A leucine on a helix near the N-terminus of the target, an HNH nuclease domain-containing protein from unclassified Ounavirinae, sat amid the polar and charged side chains of the site. The starting design, a minibinder of 76 residues, laid its second and third helices across it. All structures and changes in binding described here were predicted by computation, and none was checked by experiment.

Target sequence: MLSEGELFAKLSLETRYEKHKGKVYWLTKAKGHNVGDEVGRKQTNGYVSFCFRYKTILIHRFIYWLETGDTPDVVDHIDTIRHNNIFKNLRAATKKQNNQNSNQPRGITGLRGVTFNPVTGRYRARISAPDGRKISLGSFADKYEAKAVRDEKAKELFGEFFNGARIN

Starting binder: MTPAEVVRILRETLGEFMEFAGNSDDPREILEQYTAAKLILKELFDESGNKDVLRFNRRADRRMQEVDDAEAEKQQ

Predicted structure:
Amino acid sequence: MLSEGELFAKLSLETRYEKHKGKVYWLTKAKGHNVGDEVGRKQTNGYVSFCFRYKTILIHRFIYWLETGDTPDVVDHIDTIRHNNIFKNLRAATKKQNNQNSNQPRGITGLRGVTFNPVTGRYRARISAPDGRKISLGSFADKYEAKAVRDEKAKELFGEFFNGARIN
Amino acid sequence: MTPAEVVRILRETLGEFMEFAGNSDDPREILEQYTAAKLILKELFDESGNKDVLRFNRRADRRMQEVDDAEAEKQQ
């Protein structure tokens, strides 16, 4: 009973994402693919997709999740070209955003260290330093930009994988 | 497999790959080490279901992306 995020997590273990190309490649060999093959194929509807564990995986949704950790209701292509999966060309929306009163605040981000300020309409990124201090990383119009800045700071503060594990 | 065993394998195995990658100036060697690390992470996750493995996989992906970013800038 795997959620889309759980399927993406499993897929991420076998793949390499190339951000500048907006493409994903296999690290494994199996029936149906070799190491280095692109993950997914352009379909007649223009989307890049493939079947993984009996589910259709849309590569732009997978890339969005790799960058953000989120699986929003809709991930849309800004330039309307459905196979242009460079992350800058992807945007999130929910169906509820179209139906909700614009004056109602949205405080839930779902992103660690990222909070919404309803007064400014912006998202704040914060992180704990190794000594326990809380560090403000700024305020951003896009919650995923805030997340990206936080992830960069986390790398700076905590160093490499297991050499920095005692920090966090 | 117990959670403690998973964490021990993660610390020992990935630490070795990260140390080797940290001593290399060759982006292909660095990417190969993180690729090897990710494949071990896949096997650990397949056997244990331990979600800590997924955090380490995200860290490996970030390091590989940093190498790709640096290489892309050299081609500007």
């Amino acid at each position: 009973m795997l959620s889309e995020g759980e399927l993406f997590a499993k897929l991420s273990l076998e793949t390499r994402y190339e951000k500048h190309k907006g493409k994903v490649y296999w690290l494994t060999k199996a029936k149906g693919h070799n190491v280095g093959d692109e993950v997914g194929r352009k379909q007649t509807n223009g989307y890049v997709s493939f079947c993984f564990r009996y589910k259709t995986i849309l590569i732009h949704r997978f890339i969005y999740w790799l960058e953000t950790g989120d699986t929003p209701d809709v991930v849309d292509h800004i330039d309307t070209i459905r196979h242009n999966n460079i992350f800058k060309n992807l945007r999130a929306a929910t169906k509820k955003q179209n139906n909700q009163n614009s004056n109602q605040p949205r405080g839930i981000t779902g992103l660690r260290g990222v909070t919404f300020n309803p007064v400014t309409g912006r998202y704040r990124a914060r992180i704990s330093a190794p000594d326990g201090r809380k560090i403000s990383l700024g305020s951003f119009a896009d919650k995923y930009e805030a997340k990206a800045v936080r992830d960069e700071k986390a790398k700076e503060l905590f160093g490499e994988f297991f050499n920095g594990a005692r920090i966090n | 497999m117990t959670p403690a065993e998973v964490v021990r394998i993660l610390r020992e195995t990935l630490g070795e790959f990260m140390e080797f990658a940290g001593n290399s100036d060759d982006p292909r060697e660095i990417l190969e080490q993180y690729t090897a690390a990710k494949l071990i992470l896949k096997e650990l996750f397949d056997e244990s279901g331990n979600k800590d493995v997924l955090r380490f996989n995200r860290r490996a992906d970030r390091r590989m992306q940093e190498v790709d970013d640096a290489e892309a800038e050299k081609q500007q």

The binder's Lys42, Phe45, Leu54 and Asn57 surrounded that leucine, Leu13. Farther along, its Leu31, Met64 and Asp68 met the target's Arg16 on a strand.

The first mutant combined L39H and F45L in helix 2, where Leu39 had grazed the target's Leu27 and Thr28, and Phe45 had rested on its Lys10 and Leu13. The pair was predicted to be very harmful. No reliable binding pose emerged. A smaller side chain at 45 may have covered Leu13 poorly, although the histidine could also have been responsible.

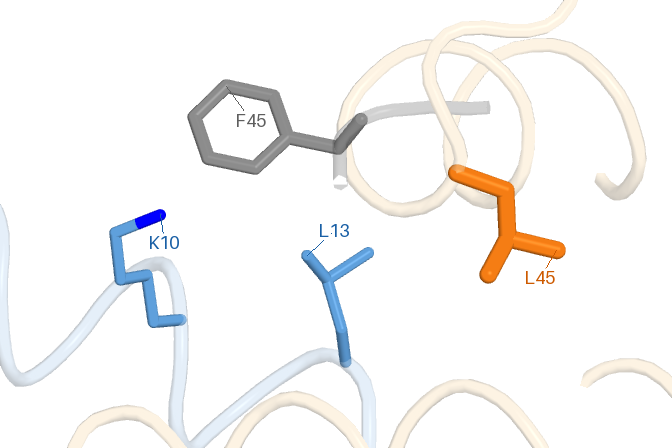
F45L overlaid on the parent's pose by target Lys10 and Leu13, with the old side chain gray, the new one orange and target residues blue. In every panel, a dashed line is a polar contact in that particular model; the text counts only contacts that most of the models share.

V7L and A72F changed a helix 1 valine with no lasting target contact and a helix 3 alanine that just reached the target's His20. This mutant was superior by the score and became the parent. Leu7 stayed off the interface, while Phe72 lay against His20, plausibly because a ring offered the imidazole more surface than a methyl group. Elsewhere, binder Leu39 settled on target Leu27, binder Lys42 reached Thr28, and binder Lys51 formed a salt bridge with Glu6.

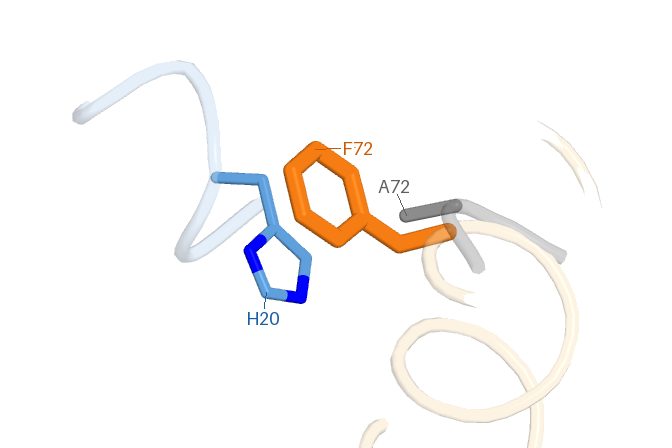
A72F beside the target's His20.

L54K and Q65W both fell in helix 3, where Leu54 had contacted the target's Ala9 and Leu13, and Gln65 its Lys19. By the model, the mutant was far less likely to bind. It could not be placed with confidence. A charge on the nonpolar patch and a bulky indole at 65 were both plausible causes.

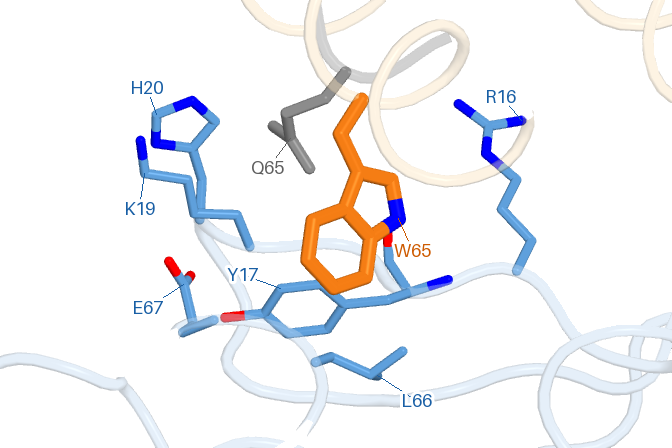
Q65W overlaid on the parent's pose, near target Tyr17, Lys19, Leu66 and Glu67.

Next came K38A with F72Q. Lys38, in helix 2, had hydrogen-bonded to the backbone of target Ser12 and leaned on Leu27, while Phe72 had covered target His20. The change was computed to be strongly unfavorable, and no dependable pose was found. Since the starting design had docked with only alanine at 72, the lost lysine seemed the likelier cause, though it was never tested alone.

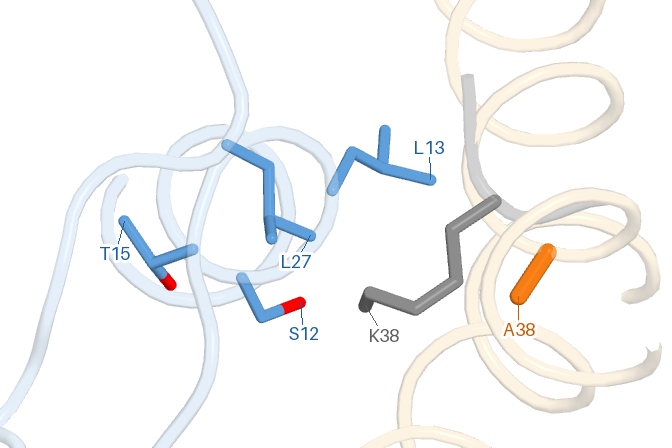
K38A overlaid on the parent's pose, with target Ser12, Leu13, Thr15 and Leu27.

L39I, L41I and F72L exchanged one hydrophobic residue for another at each position. On the target, Leu39 had lain against Leu27, its helix 2 neighbor Leu41 had brushed Leu13, and Phe72 had met His20. The mutant was markedly inferior by the score. Ile41 now pressed on Leu13 and Leu72 still reached His20, but Ile39 came away. Binder Lys42 and Leu54 lost target Thr28 and Ala9, respectively, and binder Asp68 sat near target Glu18. Looser packing and repulsion between those carboxylates may have outweighed the gain.

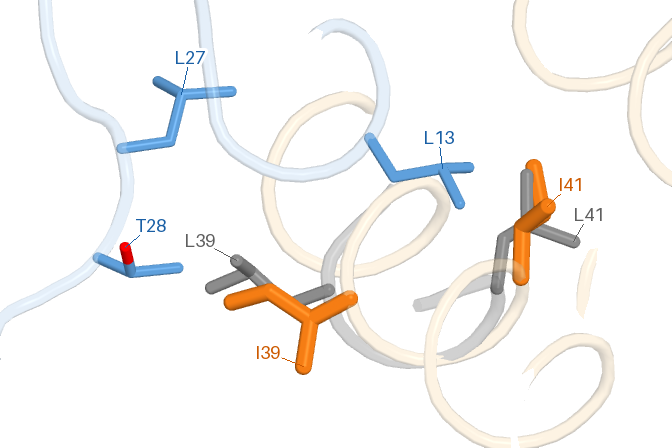
L39I and L41I with target Leu13, Leu27 and Thr28.

D68A and F72V altered the end of helix 3, where Asp68 had formed a salt bridge with target Arg16, a turn from the Phe72 contact with target His20. They were predicted to be very harmful. Ala68 made no stable contact, Val72 scarcely reached His20, and the contacts recently gained by binder Leu39, Lys42 and Lys51 disappeared. Shortening both side chains probably loosened this end of the helix.

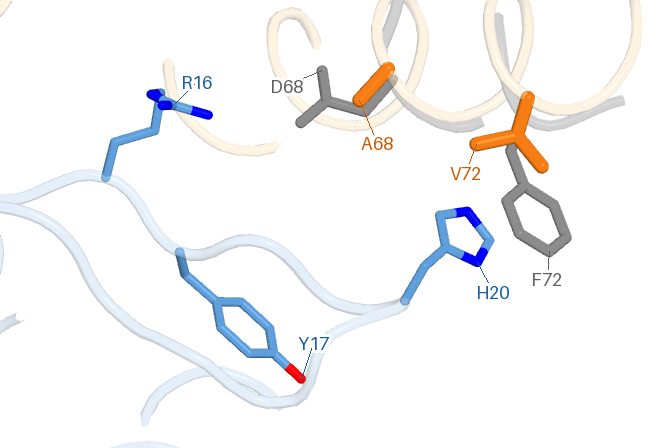
D68A and F72V opposite target Arg16, Tyr17 and His20.

Another mutant carried T35A, D46Y and N57P. In helix 2, Thr35 had touched target Leu27 and Asp46 had skimmed target Arg53; in helix 3, Asn57 had hydrogen-bonded to target Ser12 and lain against Leu13. The model rated binding much less likely and gave no trustworthy pose. Proline was the natural suspect, since it disrupts helices and lacks asparagine's amide, but the three mutations were not separated.

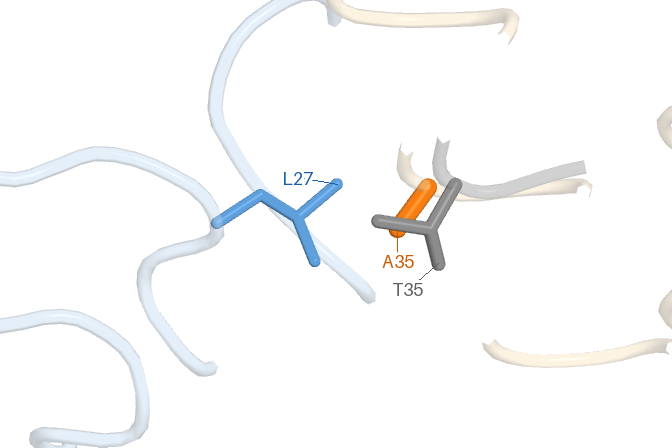
T35A overlaid on the parent's pose beside target Leu27.

L31K, L54R and Q65S replaced Leu31 of helix 2, which had rested on target Arg16, along with Leu54 over target Ala9 and Leu13, and Gln65 beside target Lys19. The set was computed to be highly unfavorable. The binder's placement became uncertain, perhaps because one new positive charge faced an arginine and the other a nonpolar patch.

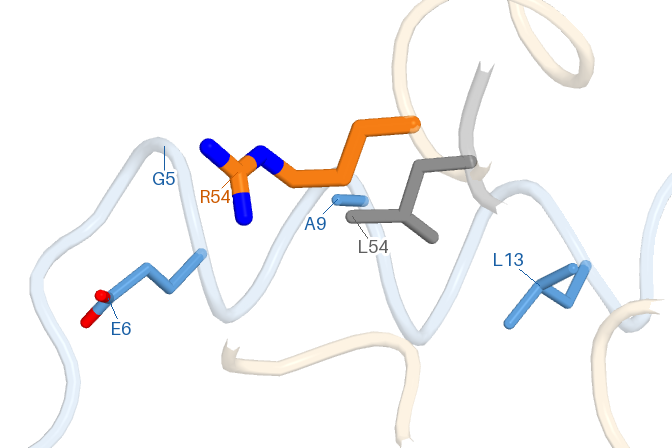
L54R overlaid on the parent's pose, with target Gly5, Glu6, Ala9 and Leu13.

M18T, T35S and Q65M involved Met18, off the interface in helix 1, Thr35 on target Leu27, and Gln65 on target Lys19. Together they were predicted to be harmless but no real improvement, so the parent was kept. The pose shifted, with Met65 lying on target Tyr17 and Glu67, and binder Arg58 reaching target Trp65 and Leu66 and bonding to the latter's backbone. However, Ser35 only grazed the target, and binder Asp68 lost its salt bridge. Gains and losses may have cancelled.

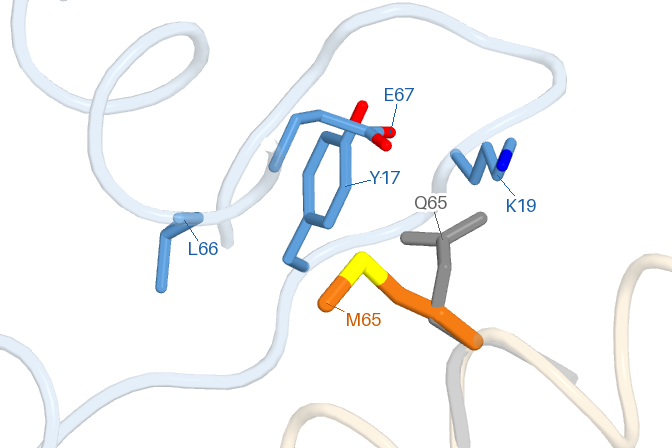
Q65M with target Tyr17, Lys19, Leu66 and Glu67, the parent overlaid on the new pose.

L39W and D68S changed the leucine against target Leu27 and the aspartate paired with target Arg16. This mutant was inferior by the score. In a shifted pose, Trp39 hydrogen-bonded to the Leu27 backbone and Ser68 to Arg16. A neutral hydroxyl was probably a poor substitute for a carboxylate, though accommodating the tryptophan may also have had a cost.

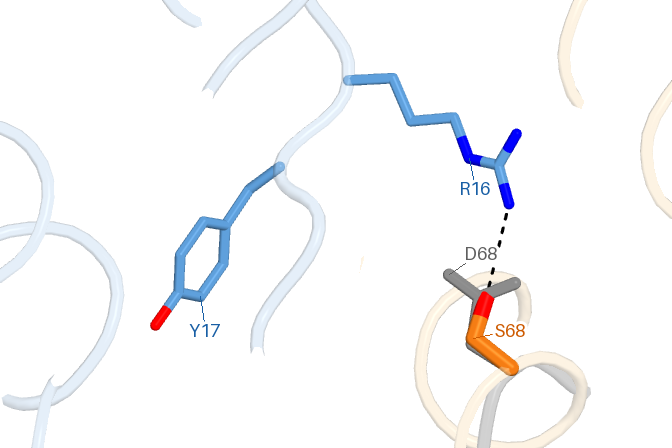
D68S beside target Arg16 and Tyr17.

R28E, K51H and F54's introduction by L54F came together. Arg28 in helix 2 had made no lasting contact; in helix 3, Lys51 had paired with target Glu6, and Leu54 had sat on target Ala9 and Leu13. The combination was computed to be favorable, and all three were carried forward. The binder shifted, and Phe54 spread over target Ala9, Lys10, Leu13, Pro130 and Asp131, while His51 hydrogen-bonded to Asp131. Binder Tyr34 gained target Arg16 and Leu27, and binder Lys38 gained Leu13, although binder Leu39 left Leu27 and Phe45 left target Lys10. The broader nonpolar face at 54 was an attractive explanation, but its share could not be isolated.

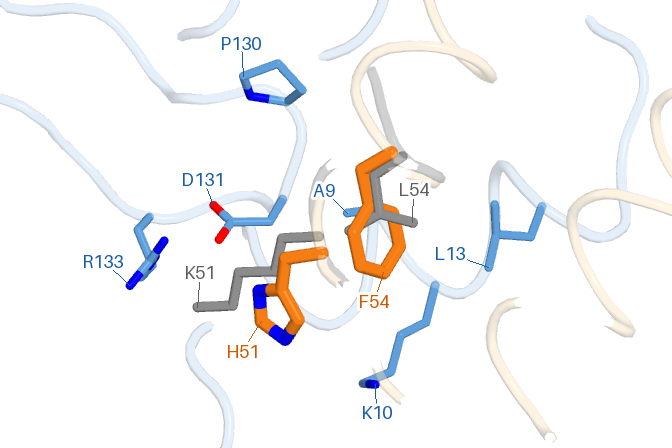
L54F and K51H near target Ala9, Lys10, Leu13, Pro130 and Asp131, the previous parent overlaid on the new pose.

In this parent, F45M and D68W replaced the ring on target Leu13 and the charged partner of target Arg16. The mutant was far less likely to bind, by the model, and had no convincing pose. Tryptophan could not have kept the salt bridge, and flexible methionine may have covered Leu13 less well than the ring.

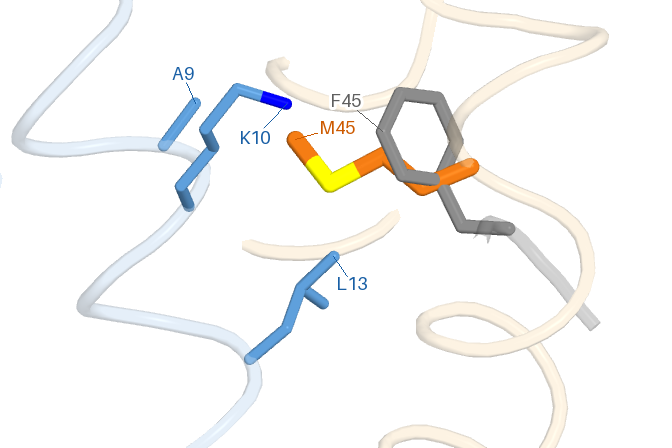
F45M with target Ala9, Lys10 and Leu13.

L7H and R11W changed two helix 1 residues, neither in regular contact with the target. The result was essentially level by the score, and the parent stayed. His7 and Trp11 did not engage the target either, which probably explained the indifference.

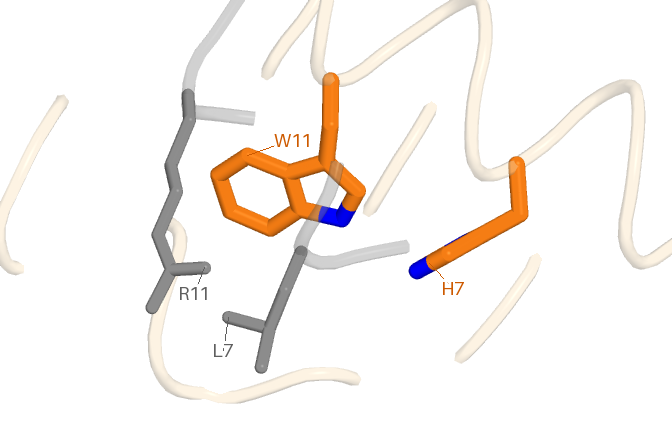
R11W and L7H, the parent overlaid on the new pose, with no target residue near enough to draw.

A36E was then paired with Q65M. Ala36 in helix 2 had been clear of the target, whereas Gln65 by now hydrogen-bonded to the backbone of target Tyr17 as well as touching Lys19. The pair was predicted to be helpful and gave the new parent. Glu36 stayed off the interface, and in a shifted pose Met65 lay against target Tyr17 and Leu66, suitable partners for a flexible nonpolar chain. Binder Tyr34 and Arg58 bonded to the backbones of target Thr15 and Leu66, respectively, while Tyr34 left target Leu27 and binder His51 lost its hydrogen bond. Q65M had brought no net gain earlier, so any benefit apparently depended on context; this time binder Thr35 and the Asp68 salt bridge were preserved.

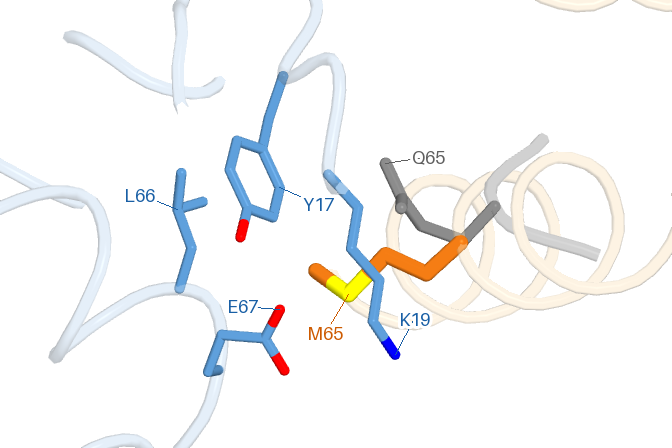
Q65M among target Tyr17, Lys19, Leu66 and Glu67.

Y34I and F54H replaced two aromatic residues. Tyr34 in helix 2 had bonded to the target's Thr15 backbone and lain along its Arg16, and Phe54 had covered its Ala9, Lys10 and Leu13. The mutant was computed to be strongly unfavorable. Ile34 lost contact, His54 met target Trp65 instead, and binder Lys38 slipped off Leu13. Isoleucine lacked tyrosine's reach and hydroxyl, and histidine was probably too polar for the patch.

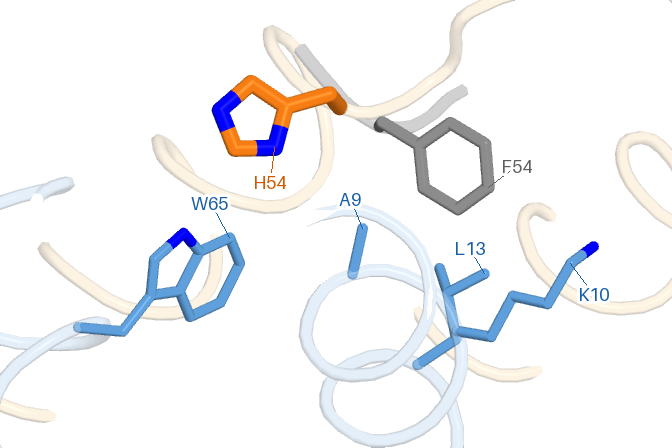
F54H with target Ala9, Lys10, Leu13 and Trp65.

K42S and F54Q changed the helix 2 lysine lying across target Leu13 and Glu14, and the ring over target Ala9, Lys10 and Leu13. This mutant was far inferior by the score. Ser42 hardly reached its former partners, Gln54 kept only Ala9, and binder Tyr34 lost its hydrogen bond to the target backbone. Both mutations withdrew hydrocarbon from Leu13, a likely reason for the decline.

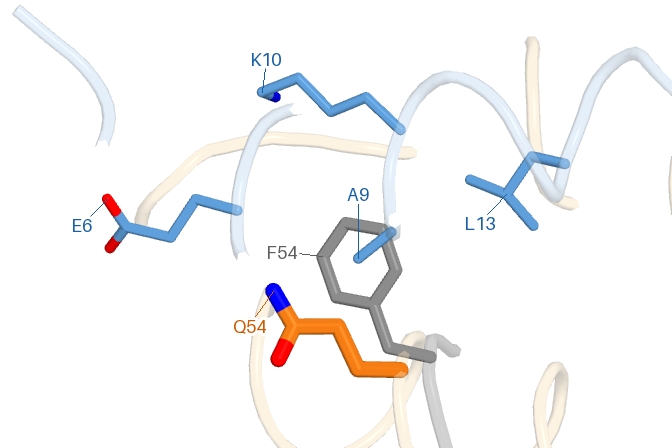
F54Q with target Glu6, Ala9, Lys10 and Leu13.

The best design was therefore the one carrying V7L, R28E, A36E, K51H, L54F, Q65M and A72F. By the model it was far more likely to bind than the start, and its interface was predicted with confidence.

Final binder: MTPAEVLRILRETLGEFMEFAGNSDDPEEILEQYTEAKLILKELFDESGNHDVFRFNRRADRRMMEVDDAEFEKQQ

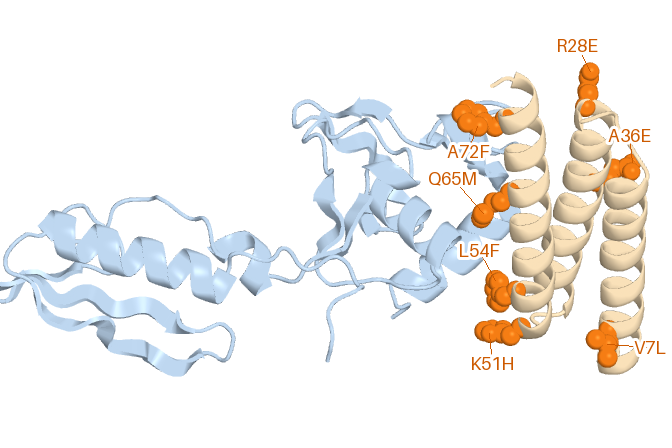
The final complex, with the target pale blue, the binder pale orange and side chains that differ from the start as orange spheres.

Taken together, the predictions favored a binder that enclosed the target's Leu13, using Phe45, Phe54 and the long stems of Lys38 and Lys42, with Lys38 and Asn57 also hydrogen-bonding to target Ser12. Around target Arg16, they favored a carboxylate at binder position 68 and packing from Leu31, Tyr34 and Met64, with Thr35 nearby on target Leu27. Along helix 3, the preferred design had Arg58 bonded to the target's Leu66 backbone, methionine at 65 against its Tyr17 and Leu66, Asp69 paired with its Lys19, and an aromatic ring at 72 on its His20. The helix 1 positions tested appeared tolerant. Because mutations always came in groups, the warnings remained inferences, but the predictions went against mutants with a polar or charged residue at 54, shortened lysines at 38 or 42, proline within helix 3, or a replacement for Phe45, Asp68 or Phe72.